The target is tRNA 2-thiouridine synthesizing protein A (TusA, or SirA), a small sulfur-carrier protein, here from Nitrososphaerota. The site lies mostly on its beta strands, including one near the N-terminus, with a helix alongside. The binder is a nanobody of 119 residues.

Target sequence: MNFFLKIDQSLDVKGLVCPIPVLKTKQFISKMESGQVLEISATDPASKEDIPAWANRVGHEIIEVKEEDNHLKFILRKK

Starting nanobody: QLQLVESGGGLVQPGGSLRLSCEASGFTVSTSTMYWYRQAPGKQRELVATITSAGYIRYADSVKGRFTISRDNAKNTVYLQMNSLRPEDTAIYYCAKLSIESRILYMYWGKGTPVTVSS

Backbone model:
Amino acid sequence: MNFFLKIDQSLDVKGLVCPIPVLKTKQFISKMESGQVLEISATDPASKEDIPAWANRVGHEIIEVKEEDNHLKFILRKK
Amino acid sequence: QLQLVESGGGLVQPGGSLRLSCEASGFTVSTSTMYWYRQAPGKQRELVATITSAGYIRYADSVKGRFTISRDNAKNTVYLQMNSLRPEDTAIYYCAKLSIESRILYMYWGKGTPVTVSS
Repeated sequence: MNFFLKIDQSLDVKGLVCPIPVLKTKQFISKMESGQVLEISATDPASKEDIPAWANRVGHEIIEVKEEDNHLKFILRKK
Repeated sequence: QLQLVESGGGLVQPGGSLRLSCEASGFTVSTSTMYWYRQAPGKQRELVATITSAGYIRYADSVKGRFTISRDNAKNTVYLQMNSLRPEDTAIYYCAKLSIESRILYMYWGKGTPVTVSS
């Protein structure tokens, strides 16, 4: 079965430090529709744990957590 | 050409254990989000476990504490260690890979390996 989803929105929080990346992610996703997909780019190493922990607590689906050379990428689907 | 080949399924008694393997070719397991799903007869396919590229792991509530997802990058293989098996774990188990192209998300599925938990 092929499953087709589109990345609906992108949020750039590179250069920001704890707690700002997770706070901006929370604010941004609150304005999205249920089921929409958000891509997030961050540089603060704390985001690797903070964003998935928050998403898991709220119930958003964590589709991807990826470490790239100089930043982190997350793909979430709003519950 | 992408390929996912599951193995290790079989018949086991309640309380037993199995280790499923998913050997991948055509892509690198460690740079992809990988999944185990299962489908019991007459039911929809359901998520069992996820391991993301960066190693973030999640389990379905029904298997948490009993199943463990892992990967061996040298063998390009994903595993599902299933302990304390119950009759309700009976299903065909599928390995799957997330693919992302031009901001579209696709799932690529293996052939499946059957698991039967019965006395």

All structures and outcomes here are predictions from a structural model, plausible but never measured. Numbering runs sequentially along each chain rather than following an antibody scheme, and residues belong to the nanobody unless marked as the target's. Each round edits the incumbent, the best design so far, and is judged against it.

## Round 1: M107I

Is predicted binding gained or reduced with M107I?

Result: Gained, and the variant becomes the incumbent. In CDR3, M107 rests against target F3. Isoleucine keeps that contact and adds a backbone-to-backbone hydrogen bond with the same residue, perhaps because beta-branched side chains favor a strand shape. Elsewhere, Y35 gains a hydrogen bond to the backbone of target I63, and R58 meets target N56.

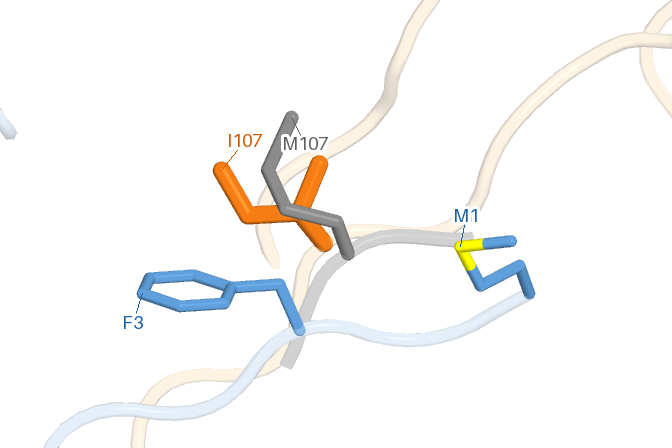
M107I near target M1 and F3, with the old side chain gray, the new one orange and target residues blue. Throughout, dashed lines are the polar contacts of just the one model drawn; the discussion ignores those that don't recur across predictions.

## Round 2: Y35A and L105Y

Is modelled binding preserved in the variant with Y35A and L105Y?

Result: No, it is greatly reduced. In the incumbent, Y35 of CDR1 bonds to the backbone of target I63, while L105 of CDR3 nestles among target L5, I7, I63 and I75. The variant cannot be placed reliably. Alanine lacks the bonding hydroxyl, and tyrosine may crowd the hydrophobic patch, but the two effects cannot be separated.

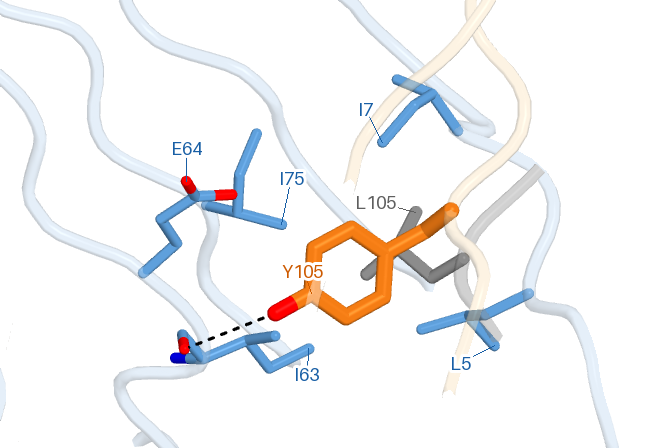
L105Y among target L5, I7, I63 and I75.

## Round 3: T31S

Say whether T31S raises predicted binding.

Result: It does, by a wide margin, giving a new incumbent. T31 in CDR1 has no lasting target contact, whereas S31 hydrogen-bonds through its backbone to target K66. T33 gains bonds to target I63 and E64, S53 trades one with target E64 for one with target V65, and Y35 and T52 each lose one. Removing a methyl group may let the loops settle differently along this strand.

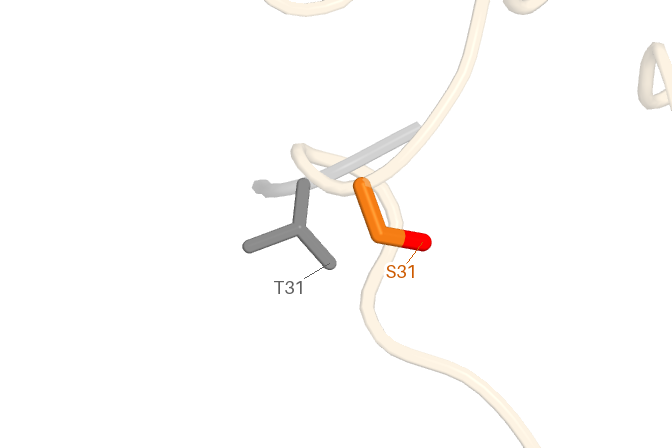
T31S, with no target residue close enough to be drawn.

## Round 4: I104L and L105I

Is computed binding gained or reduced with I104L and L105I?

Result: Reduced, and sharply. In CDR3, L104 keeps the contact with target K6 and adds target F3. I105 stays on target L5 and I7 and picks up target F4, but loses target I63 and I75. Leucine's shape may span these strands better, though either edit could be responsible.

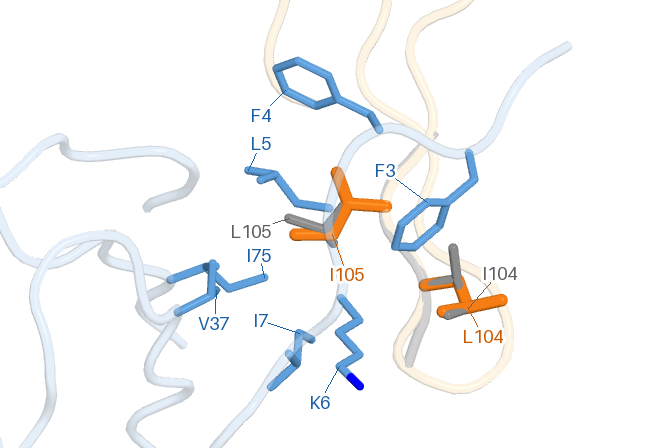
I104L and L105I beside target F3, F4, L5, K6 and I7.

## Round 5: R103M

Is predicted binding preserved in the R103M variant?

Result: No, it is reduced. Methionine keeps this CDR3 position's backbone pairing and packing with target I7. It gives up arginine's hydrogen bond to target S10 and salt bridge with target E39, which suggests that a polar tip is useful here.

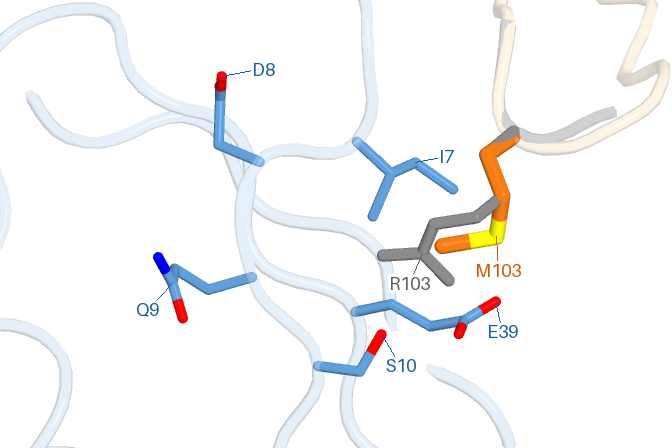
R103M near target I7, S10 and E39.

## Round 6: L105W

Say whether L105W is expected to raise binding.

Result: It isn't; predicted binding falls steeply. L105 pairs with the backbone of target L5 and fits among target L5, I7, I63 and I75. With tryptophan, no dependable complex emerges. Its double ring is probably too bulky for this aliphatic patch.

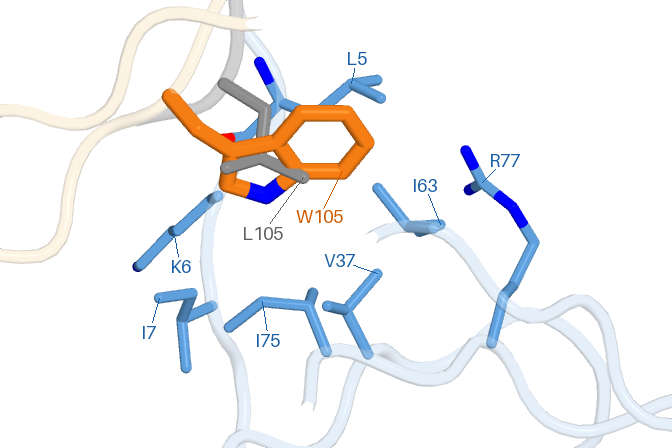
L105W among target L5, I7, V37, I63 and I75.

## Round 7: T52M and L105F

Is modelled binding gained or reduced with T52M and L105F?

Result: Heavily reduced. T52 in CDR2 lies against target E64 and V65, and L105 occupies its hydrophobic patch. The variant's position on the target is uncertain, so its contacts are unknown. Both edits add bulk, and crowding at either place could explain the loss.

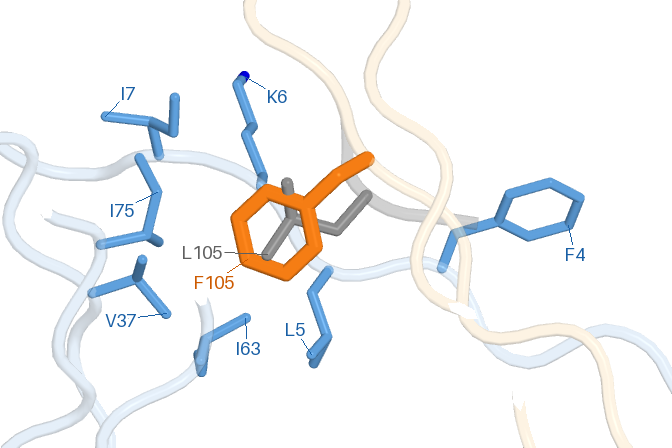
L105F among target L5, I7, I63 and I75.

## Round 8: S32I

Is computed binding preserved in the S32I variant?

Result: No, it is much reduced. S32 in CDR1 only grazes target E64, yet isoleucine leaves the nanobody without a trustworthy placement. So faint a contact does not explain the drop; the loop may need a small residue to hold its shape.

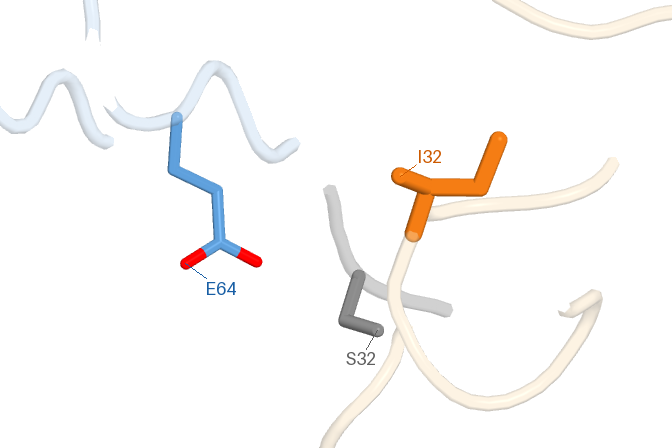
S32I beside target E64.

## Round 9: Y106E

Say whether Y106E raises predicted binding.

Result: It doesn't; it lowers it. Y106 in CDR3 leans on target N2, whereas glutamate meets target F4. L105 also loses target I75, although Y56 and R103 gain contacts. An aromatic ring may support the target's N-terminal strand better than a charged side chain does.

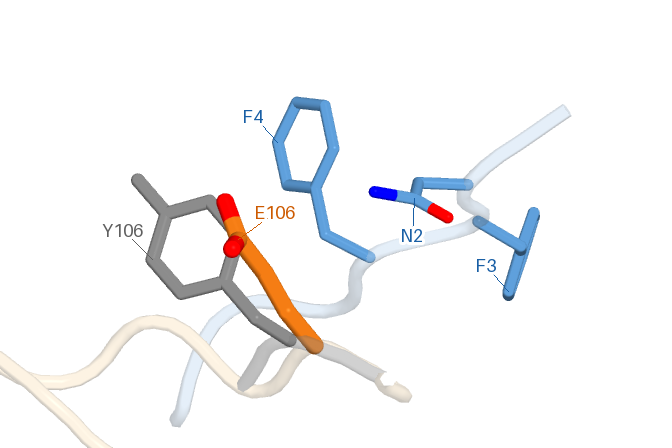
Y106E near target N2, F3 and F4.

## Round 10: I107E

Is modelled binding gained or reduced with I107E?

Result: Reduced, by a large margin. In the current incumbent, I107 merely brushes target N2, and the glutamate variant yields no convincing complex. The contacts say little, but a charge may be poorly tolerated near the hydrophobic F3 and F4 of the target.

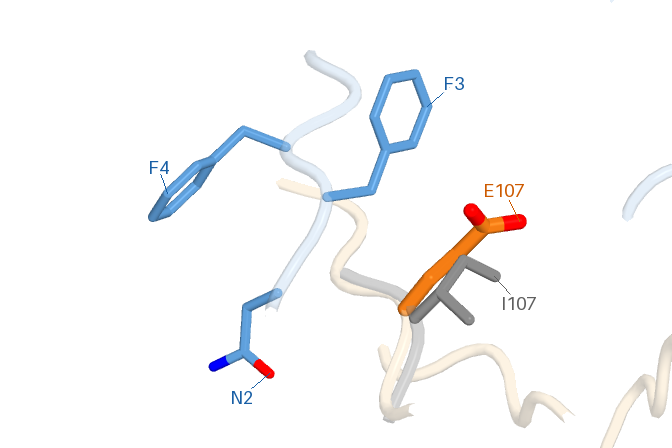
I107E near target N2, F3 and F4.

## Round 11: T33W

Is predicted binding preserved in the T33W variant?

Result: No, it is severely reduced. T33 in CDR1 hydrogen-bonds to the backbone of target I63 and holds target E64 through both backbone and side chain. The variant finds no reliable fit, probably because tryptophan is too large for such a close approach.

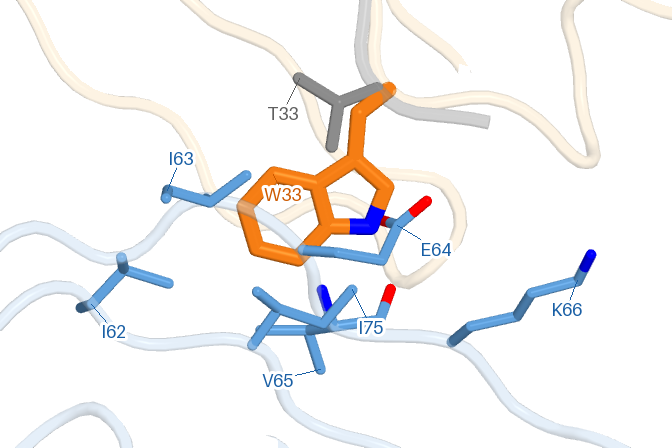
T33W laid onto the earlier design's pose, near target I63, E64 and V65.

## Round 12: I104W and L105V

Say whether I104W and L105V together raise computed binding.

Result: They don't; they lower it. W104 extends the contact with target K6 to target F4 and L5. The shorter V105 keeps target L5 and I7 but misses target I63 and I75, and R103 loses its salt bridge with target E39. Added packing here and elsewhere apparently fails to compensate, though neither edit is tested alone.

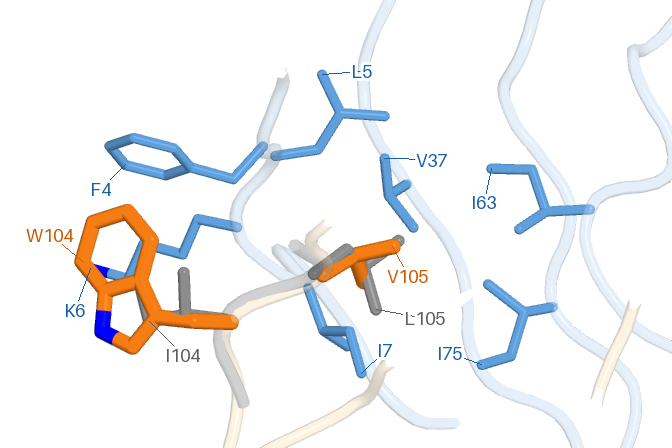
I104W and L105V near target F4, L5, K6, I7, I63 and I75.

## Round 13: S32E

Is predicted binding gained or reduced with S32E?

Result: Greatly reduced. Serine's light touch on target E64 gives way to no stable contact, and the flanking S31 and A or T at position 33 sit in the same short stretch of CDR1: here S31 and T33 lose their backbone bonds to target K66 and E64. Repulsion between the glutamates may contribute, but uncharged isoleucine also fares badly, so size is the likelier common cause.

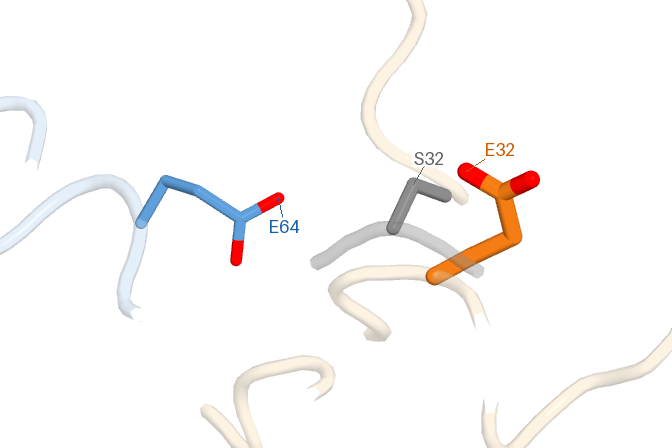
S32E beside target E64.

## Round 14: T33A and I100L

Is modelled binding preserved in the variant with T33A and I100L?

Result: Preserved and improved, so both edits join the incumbent. A33 loses threonine's side-chain hydrogen bonds but keeps the backbone bond to target E64. In CDR3, I100 only skims target I7 and I75, whereas L100 settles against target I7. Y35 and T52 regain bonds to the backbones of target I63 and V65, while R103 loses its salt bridge and L105 loses target I63. A closer fit at either edited position could account for the gain.

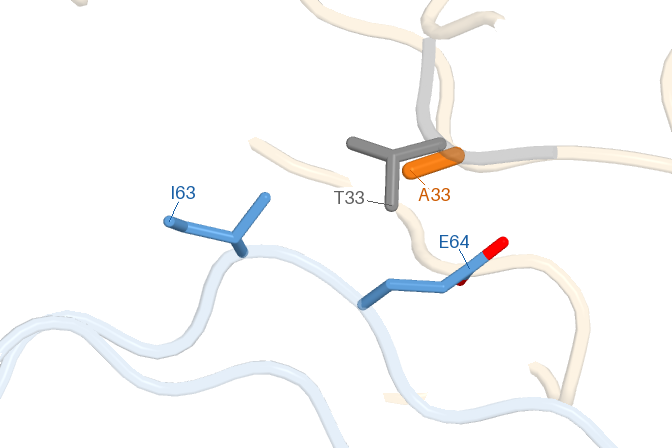
T33A beside target I63 and E64.

## Round 15: T52R

Say whether T52R raises predicted binding.

Result: It doesn't; it lowers it drastically. T52 sits against target E64 and V65 and bonds to the latter's backbone. Although arginine could in principle pair with target E64, no credible complex forms. Its long side chain probably lacks room.

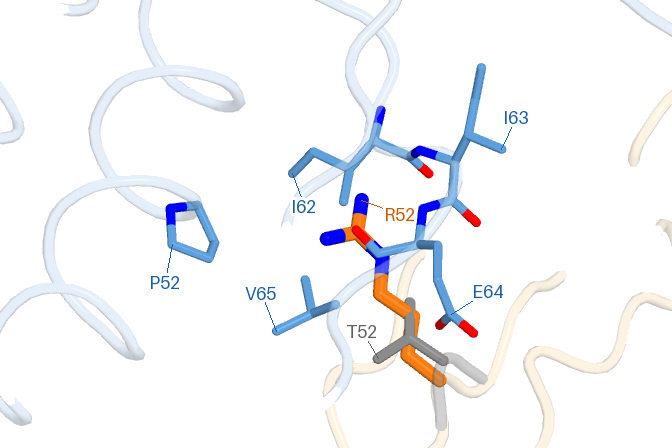
T52R laid onto the earlier design's pose, near target I62, E64 and V65.

## Round 16: Y106V and I107R

Is computed binding gained or reduced with Y106V and I107R?

Result: Strongly reduced. Y106 covers target M1, N2 and F3, whereas valine touches target N2 and F4. R107 trades isoleucine's packing against target F4 for a salt bridge with target E61, and its backbone pairing moves from target N2 to F3. L98 and L105 also lose contacts with target F4. Disturbing this strand may outweigh the contacts gained, but neither edit can be singled out.

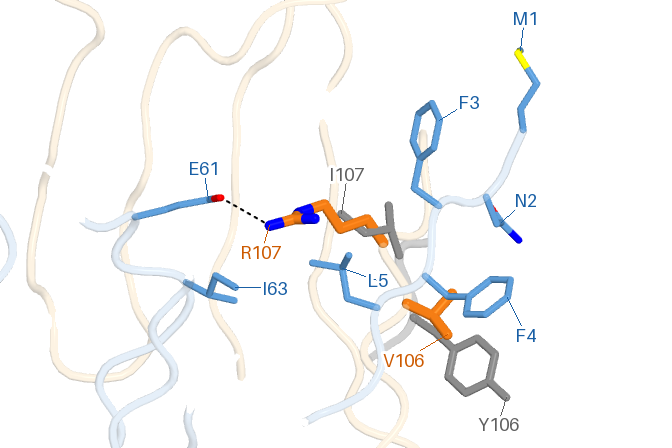
Y106V and I107R near target M1, N2, F3, F4 and E61.

## What this target wants

The best design carries T31S, T33A, I100L and M107I, and its predicted binding is far better than that of the start.

Final nanobody: QLQLVESGGGLVQPGGSLRLSCEASGFTVSSSAMYWYRQAPGKQRELVATITSAGYIRYADSVKGRFTISRDNAKNTVYLQMNSLRPEDTAIYYCAKLSLESRILYIYWGKGTPVTVSS

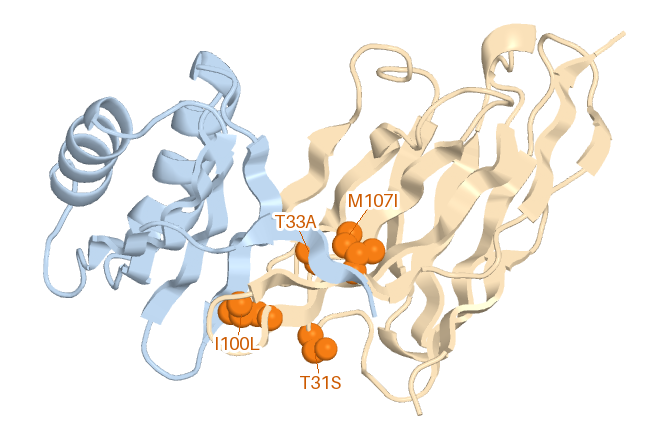
The whole final complex, with the target pale blue, the nanobody pale orange and side chains that differ from the start as orange spheres.

The predictions favor a binder that grips two target strands, largely through backbone hydrogen bonds. Along target I63 to K66, they favor compact residues in CDR1 and CDR2: serine at 31 and 32, alanine or threonine at 33, and threonine at 52. S53 and A54 pair with the backbone of target V65, while Y35, Y56 and R58 add surrounding contacts.

Along target M1 to I7, the favored CDR3 is mostly hydrophobic, with leucine at 105, tyrosine at 106 and isoleucine at 107, supported by L98, L100 and I104. Arginine is preferred to methionine at 103, where it reaches target S10, although the best design does without its salt bridge.

The predictions argue against bulk at 32, 33 and 52, glutamate at 106, and charge at 107. Every variant that replaces L105 also fares worse, though only tryptophan is tested there alone.